# Fitting a nanobody to an IS200/IS605 family transposase

The surface this nanobody covers is mostly helical, with loops along its edge. It mixes small and nonpolar side chains with a run of arginines and a short acidic stretch, and it belongs to an IS200/IS605 family transposase from Pseudomonadota. Every structure and every effect on binding described here is computed, with nothing measured.

The target sequence is: MLVFITKYRKPILGDLHHASFGQCAAEVCRDFGAELKECDGEADHVHMLIEYGPTVQLSVLVNSLKAVTSRRLRNEFLDLRGAYSKPVLWSRSYFVGSCGGAPLEVIKQYIQNQRG

The starting nanobody, 118 residues long, is: EVKLVESGGGLVQPGGSLRLSCAASGFTSPIAIMGWYRQTPGKQRDLVADITLAGRIDYGDSVKGRFTISRDNTKNTVYLQMNSLKPEDTAVYYCAAGSGDDDNDLYWGQGTQVTVSS

Predicted complex (target, then binder):
């Protein structure tokens, strides 16, 4: 389980943004030999269930997911470009849970603790 | 310190070609995405092309079929081959790169002028 939170936790993600994110994230996962099993979220975050083999460097996959989705979404959606004065989308931090998923309450607490 | 250095800009006649290069230094992890944007006075920077670490490419609609992006991951260098240049391609071209491992989503070069004029 992987969770990205918008910079400053701004509630800027709508249905079209989530759909585009899921398509882009699925492509990035495939390029690493991984598979995006689930992708969902709310206005201030996305969460992903990713299946990957032992040869995948998780830190490189996460960095690519952040950089590529930020670029592609901001290129596609003018409202995301206007949400920040700098070319950013995601908070520096991220949540990662082991296979089998984290309880929803643990994910919600992580998101709540990312204020600022 | 992250540094992007562009080269290859200049003046060229319509129908001509130019090749842009951009060398990146100061990144501590693989560069997840590299690309080129262009800007005319009074307008926002528009995507020309970008390319991911895995080689997945996106082109702006106005340059498809005429421009080719490539990258050399061992040199952290991205290239833009521009063919069949038109006056409308006149702009400042900026190299861009992002790694996803810090607060900056995208780093920019200083820009290189491309002028297509008879």
């Amino acid at each position: 389980m992987l969770v990205f939170i918008t910079k400053y936790r701004k509630p800027i993600l709508g249905d079209l943004h989530h759909a585009s994110f899921g398509q882009c994230a699925a492509e990035v996962c495939r390029d690493f030999g991984a598979e995006l099993k689930e992708c969902d979220g709310e206005a201030d975050h996305v969460h992903m269930l990713i299946e990957y083999g032992p040869t995948v460097q998780l830190s490189v996959l996460v960095n690519s997911l952040k950089a590529v989705t930020s670029r592609r979404l901001r290129n596609e959606f003018l409202d995301l470009r206007g949400a920040y004065s700098k070319p950013v989308l995601w908070s520096r931090s991220y949540f990662v849970g082991s296979c089998g998923g984290a309880p929803l309450e643990v994910i919600k607490q992580y998101i709540q603790n990312q204020r600022g | 310190e992250v540094k992007l250095v562009e080269s290859g800009g200049g003046l060229v006649q319509p129908g001509g070609s130019l090749r842009l290069s951009c060398a990146a230094s100061g990144f501590t992890s693989p560069i997840a995405i590299m690309g080129w944007y262009r800007q005319t006075p009074g307008k926002q920077r528009d995507l020309v092309a970008d390319i991911t670490l895995a080689g997945r490419i996106d082109y702006g609609d106005s340059v498809k079929g005429r421009f080719t992006i490539s990258r050399d991951n061992t040199k952290n260098t991205v290239y833009l081959q521009m063919n069949s240049l038109k006056p409308e391609d006149t702009a400042v071209y900026y190299c861009a790169a992002g790694s996803g491992d810090d607060d900056n989503d995208l780093y920019w070069g200083q820009g290189t002028q491309v002028t297509v004029s008879s």

Numbering is sequential along each chain and follows no antibody scheme. Residues belong to the binder unless marked as the target's.

At the start, P30, A32 and I33 of CDR1 lie along the target helix carrying V60, S64, A67, V68 and R71. In CDR2, D50 pairs with the target's R72 and R56 with its D31, while D103 in CDR3 reaches its K7. Each step applies substitutions chosen by a script to the best design so far, called the reference.

Step 1 combines R56->Y and L106->E, and this form is predicted to perform worse than the reference. Y56 hydrogen bonds to the target's E27 and rests against its D31 and R72, but a neutral ring cannot keep arginine's salt bridge to that aspartate. In CDR3, E106 turns leucine's packing against the target's R71 into a salt bridge. The lost charge at 56 is a plausible cost, though the two effects are not separated here.

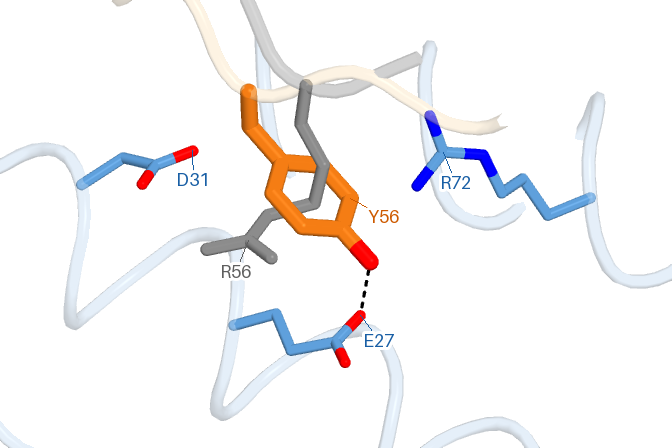
R56->Y beside the target's E27, D31 and R72, with the old side chain gray, the new one orange and target residues blue. Throughout, dashed lines are the polar contacts of just the one model drawn; the text goes by what most predictions agree on, which may be fewer bonds.

In step 2, introducing D50->P, L53->F and S99->H sharply lowers the predicted affinity, and the binder cannot be placed reliably. L53 and S99 only graze the target in the reference, whereas D50 forms a salt bridge with its R72. Proline removes that charge and may distort the strand, but any of the three could be responsible.

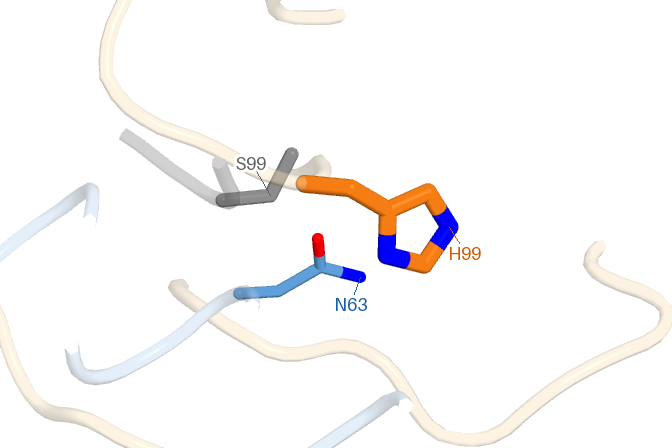
S99->H near the target's N63.

Step 3, D105->E, brings no predicted gain or loss, so the reference stays. D105 hydrogen bonds to the target's S70 and sits against its V88, while the longer glutamate only skims its P87 and V88. The aspartate's contacts seem to be worth little.

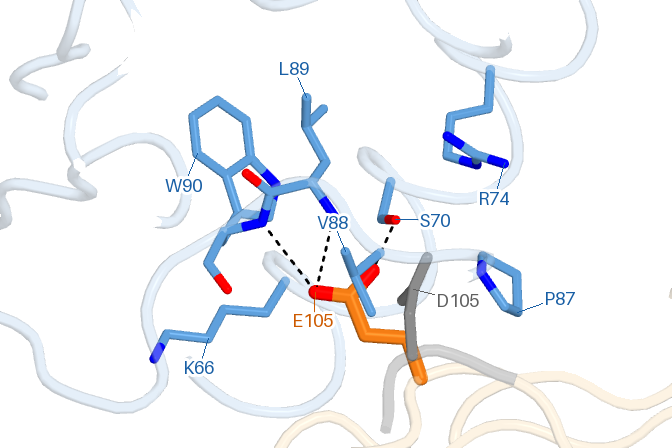
D105->E among the target's S70, R74, P87 and V88.

The S99->G variant of step 4 should bind about as well as the reference, according to the prediction. Serine and glycine both just brush the target's N63 and A67. Hydrogen bonds from Y37 to the target's N75 and from D105 to its S70 disappear at no evident cost.

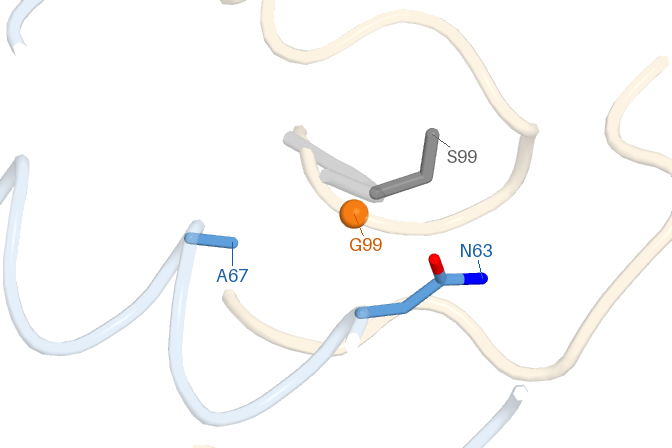
S99->G beside the target's N63 and A67.

Step 5 makes D105->G, and the modelled form performs on a par with the reference. Without a side chain, position 105 gives up its hydrogen bond to the target's S70, while elsewhere D50 gains one to the target's N75. Since lengthening and removing the aspartate are both tolerated, this looks like a permissive position.

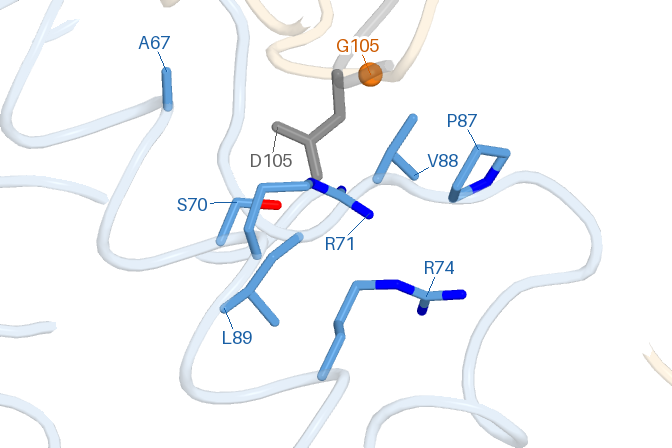
D105->G with the target's S70, R71, P87 and V88.

In step 6, introducing D101->Y, D103->E and L106->N into CDR3 leaves the predicted affinity about where it is. Y101 hardly reaches the target. E103 preserves the salt bridge to the target's K7 and also leans on its R92, and N106 stays against its P87 but leaves its R71. Either acid appears able to serve at 103.

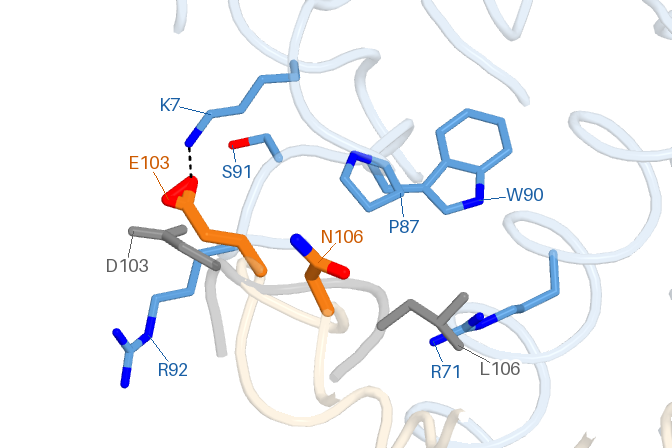
D103->E and L106->N with the target's K7, R71, P87 and R92.

Step 7's G100->Y variant is expected to bind far less tightly than the reference. Glycine lies lightly over the target's N63, K66 and A67. Tyrosine presses on the first two and adds a backbone hydrogen bond to the asparagine, but P30 comes away from the target's V60, and D105 loses contacts with its S70 and V88. The loop may need glycine's small size or backbone freedom to seat itself.

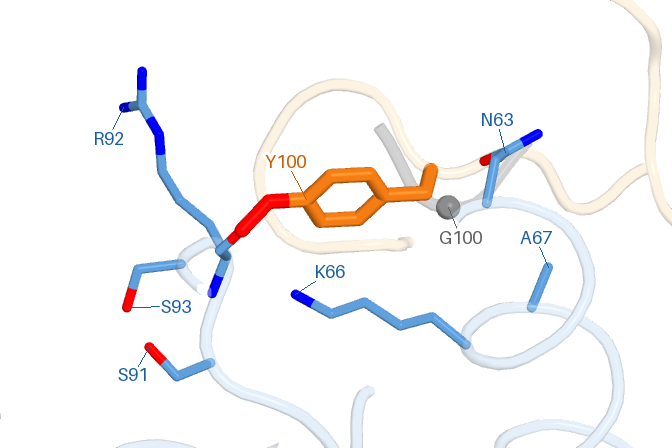
G100->Y near the target's N63, K66 and A67.

Step 8, with D50->T, G100->L and D101->E, is one to drop: predicted binding is far worse, and no dependable arrangement of the complex emerges. Threonine lacks the charge that pairs D50 with the target's R72, and leucine puts bulk at 100, as tyrosine does. Both are likelier culprits than the conservative change at 101, which scarcely meets the target's N63.

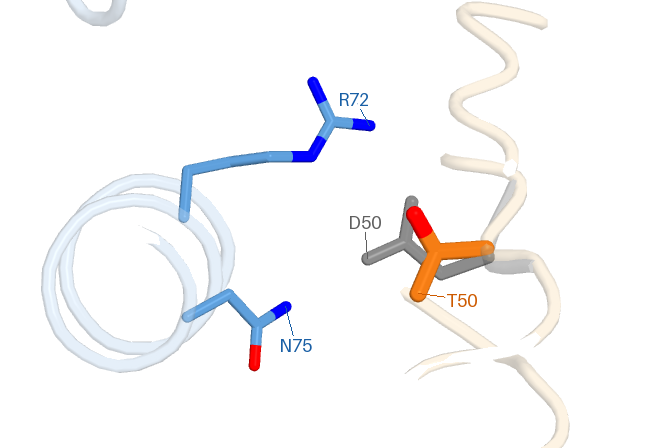
D50->T laid onto the earlier design's pose, beside the target's R72 and N75.

Step 9 pairs T52->V with D58->Y in CDR2, and this form is predicted to perform better, becoming the new reference. Valine sits on the target's V68 as threonine does, but offers that nonpolar neighbour a methyl in place of a hydroxyl. Y58, like the aspartate it replaces, only brushes the target's R72. Nearby, R56 gains a salt bridge to the target's E27. Either substitution, or both, could supply the gain.

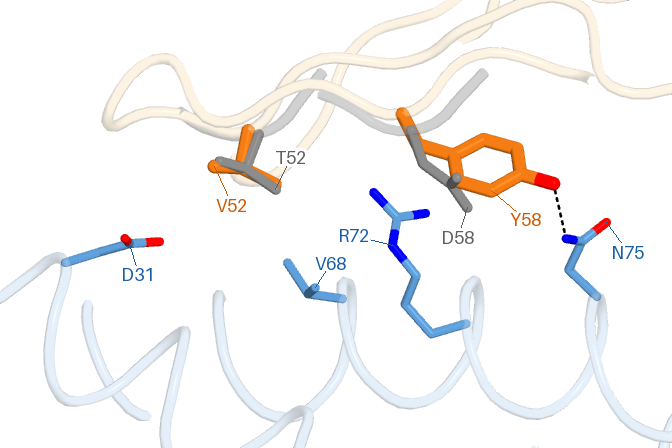
T52->V and D58->Y with the target's D31, V68, R72 and N75.

The G100->A variant of step 10 is expected to bind far less tightly than this reference. Only a methyl group is added, yet the binder no longer has a trustworthy placement, so there are no new contacts to read. With tyrosine, leucine and alanine all appearing in much poorer designs, position 100 probably has no spare room or needs a backbone shape that favors glycine.

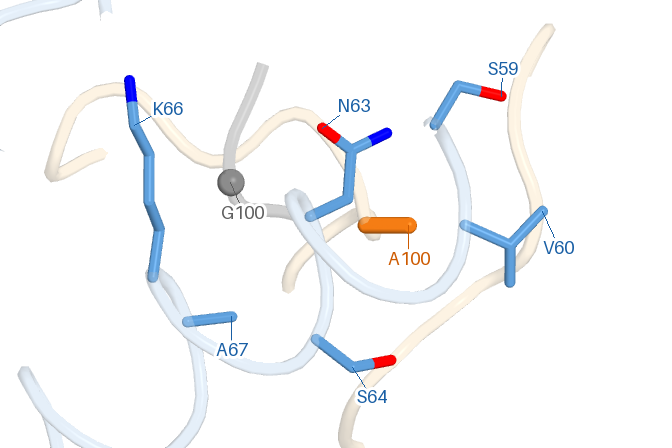
G100->A laid onto the earlier design's pose, near the target's N63, K66 and A67.

In step 11, introducing A32->R, S99->R and D105->I greatly lowers the computed affinity and leaves the binding geometry uncertain. In the reference, A32 sits on the target's S64, S99 is close to its A67, and D105 now pairs with its R71. Adding two long cations and removing an acid plausibly suits this arginine-rich surface poorly, though the blame cannot be divided.

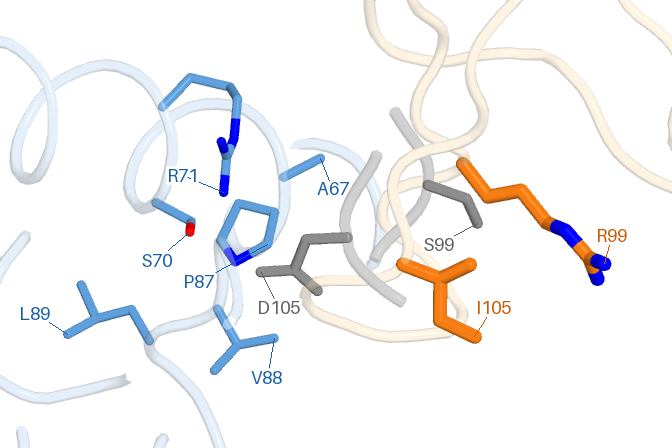
D105->I and S99->R laid onto the earlier design's pose, with the target's A67, S70, R71 and V88.

Step 12, G98->D, is a keeper, predicted to bind better, and it becomes the reference. Glycine hardly reaches the target's A67, whereas aspartate rests against it. I33 also settles onto that alanine, and hydrogen bonds form from Y37 to the target's N75 and from Y58 to its E27. The side chain probably fills a small gap, and its charge may suit the target's nearby R71.

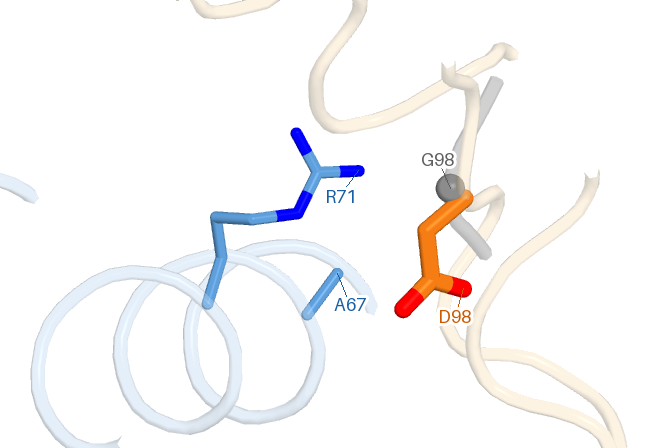
G98->D beside the target's A67 and R71.

Step 13 tries L106->E alone, and the modelled form performs on a par with the reference, so it is not kept. Glutamate retains leucine's contact with the target's P87 and adds salt bridges to its R71 and R74. Charged groups must shed water to pair up, which may cancel the benefit. The result also points toward R56->Y as the cost in step 1, although the background differs.

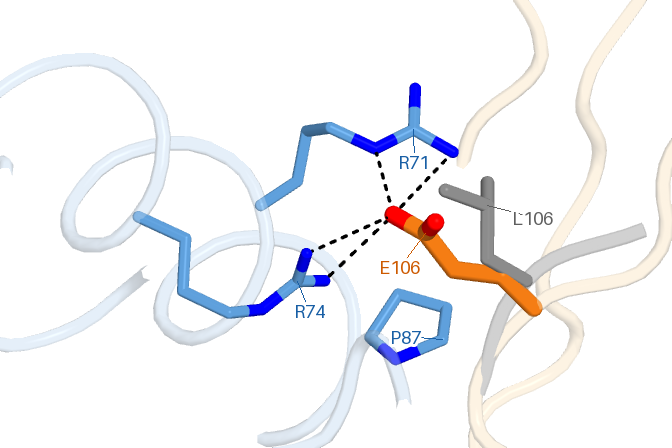
L106->E with the target's R71, R74 and P87.

In step 14, introducing V52->L, D105->S and L106->E raises the predicted affinity, and all three pass into the reference. L52 brings a larger nonpolar side chain to the target's V68. S105 lets go of the target's V88 and makes no lasting contact, while E106 again bridges its R71 and R74. Since L106->E alone is neutral, the gain seems to need at least one of the others. Leucine may fit more snugly, or removing the acid at 105 may ease repulsion beside E106.

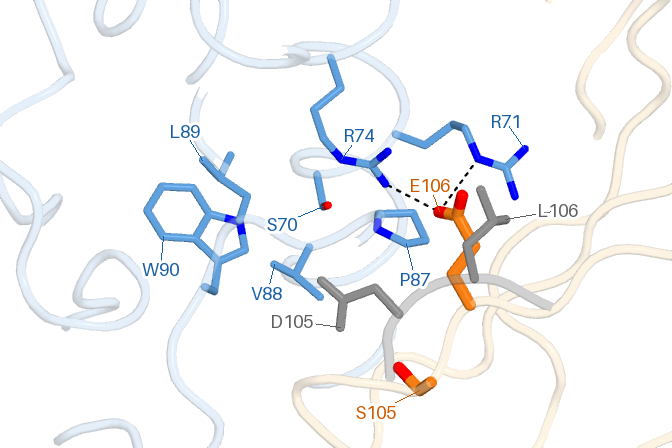
L106->E and D105->S among the target's R71, R74, P87 and V88.

Step 15, with Y58->Q and S99->Q, is dropped because predicted binding is worse. Q58 still lies against the target's R72 but lacks tyrosine's hydrogen bond to its E27, and Q99 remains as marginal as serine. D98 gains a salt bridge to the target's R71 as D50 loses its own, along with its hydrogen bond to the target's N75. The missing ring is the likelier cause, though it is not isolated.

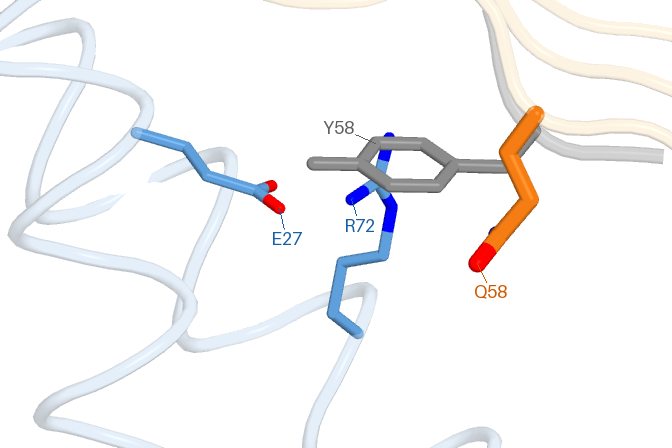
Y58->Q beside the target's E27 and R72.

Step 16's variant, R56->K with D101->N, is expected to bind less tightly than the reference. R56 forms a salt bridge with the target's D31 and a hydrogen bond to the backbone of its E27, whereas lysine only grazes these residues. Position 101 stays at the fringe, near the target's N63. This suggests that arginine's reach and flat, hydrogen-bonding head matter beyond its charge, although losing the acid at 101 may contribute.

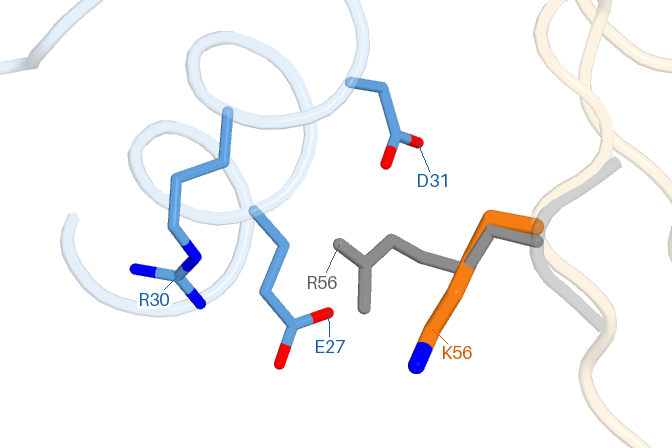
R56->K with the target's E27, R30 and D31.

Step 17 makes Y58->I and D102->T, a form predicted to perform on a par with the reference, which stays. Isoleucine keeps the packing against the target's R72 without the hydrogen bond to its E27. T102 still touches the target's R92 but cannot form aspartate's salt bridge, and D50 loses its links to the target's R72 and N75. The contacts do not explain why these losses cost so little.

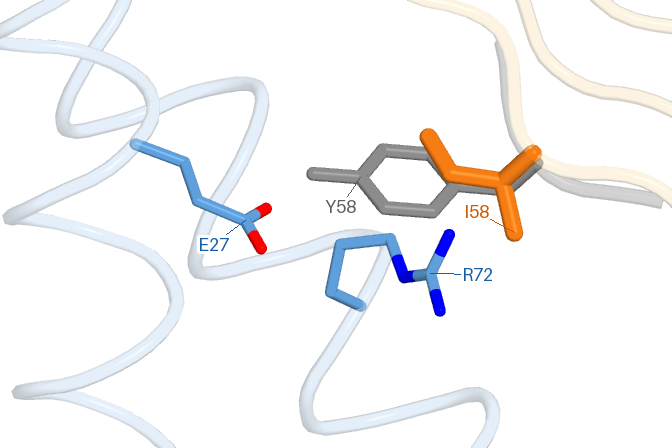
Y58->I near the target's E27 and R72.

In step 18, introducing Y58->D, a return to the starting residue, sharply lowers the predicted affinity. Aspartate scarcely reaches the target's R72 and makes no bond to its E27, which may repel it. D50 and D102 also lose salt bridges to the target's R71 and R92, respectively. Taken with the glutamine and isoleucine variants, this suggests that 58 needs a bulky, largely nonpolar side chain, and that tyrosine contributes to the gain in step 9.

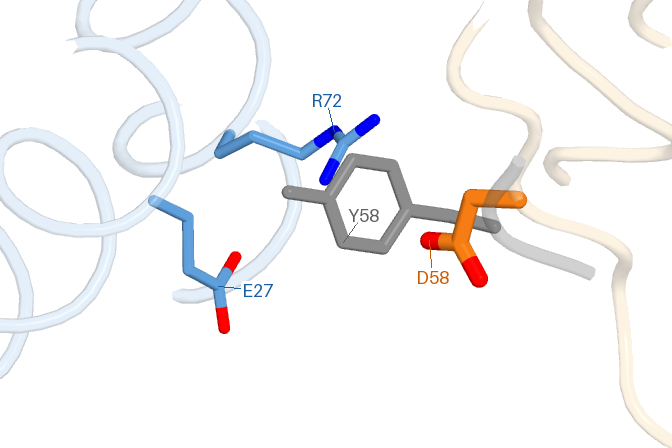
Y58->D with the target's E27 and R72.

Step 19, with A32->H and D50->E, gives no predicted gain or loss and is not carried forward. Histidine extends alanine's contact with the target's S64 to its V60 and N63. E50 holds on to the target's R72 and N75 but loses its R71, and Y37 gives up its hydrogen bonds to the target. The substitutions may each be neutral, or they may offset one another.

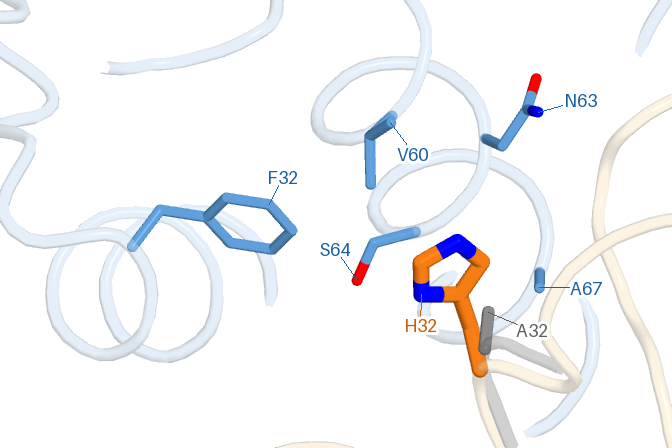
A32->H beside the target's V60, N63 and S64.

The best design overall is the one from step 14, which differs from the start by T52->L, D58->Y, G98->D, D105->S and L106->E. It is predicted to bind far better than the starting nanobody, and its interface is modelled with confidence.

Its sequence is: EVKLVESGGGLVQPGGSLRLSCAASGFTSPIAIMGWYRQTPGKQRDLVADILLAGRIYYGDSVKGRFTISRDNTKNTVYLQMNSLKPEDTAVYYCAADSGDDDNSEYWGQGTQVTVSS

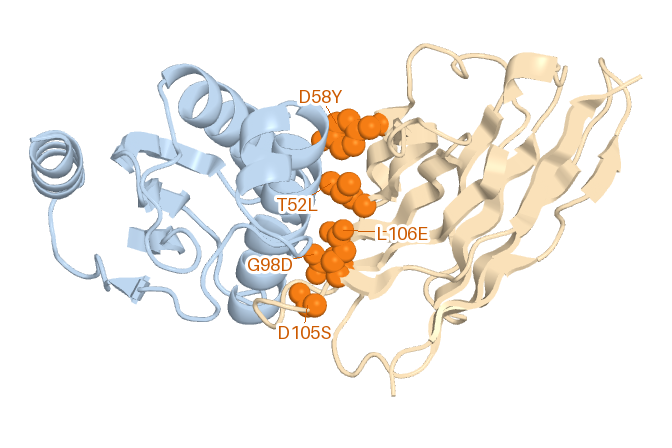
The whole final complex, with the target pale blue, the binder pale orange and the side chains that differ from the start as orange spheres.

Against this target, the predictions favor close packing on the central helix, surrounded by acids that meet its basic residues. I33 and D98 cover the target's A67, and aspartate at 98 is the only substitution that improves a design on its own. A nonpolar residue at 52 appears to suit the target's V68. An acid at 50 faces the target's R72, supported by framework Y37 on its R71 and N75, and an acid at 103 meets its K7. D102 and E106 pair with further target arginines, though those salt bridges show no clear benefit by themselves.

The predictions also favor arginine at 56, facing the target's acidic E27 and D31, and a bulky residue such as tyrosine or isoleucine at 58, lying along its R72. Position 105 accepts acidic or small residues. Above all, they argue against replacing G100, even with alanine, and against aspartate at 58. Removing the acid at 50 and adding arginines at 32 and 99 also look unfavorable, though that evidence comes only from combined substitutions.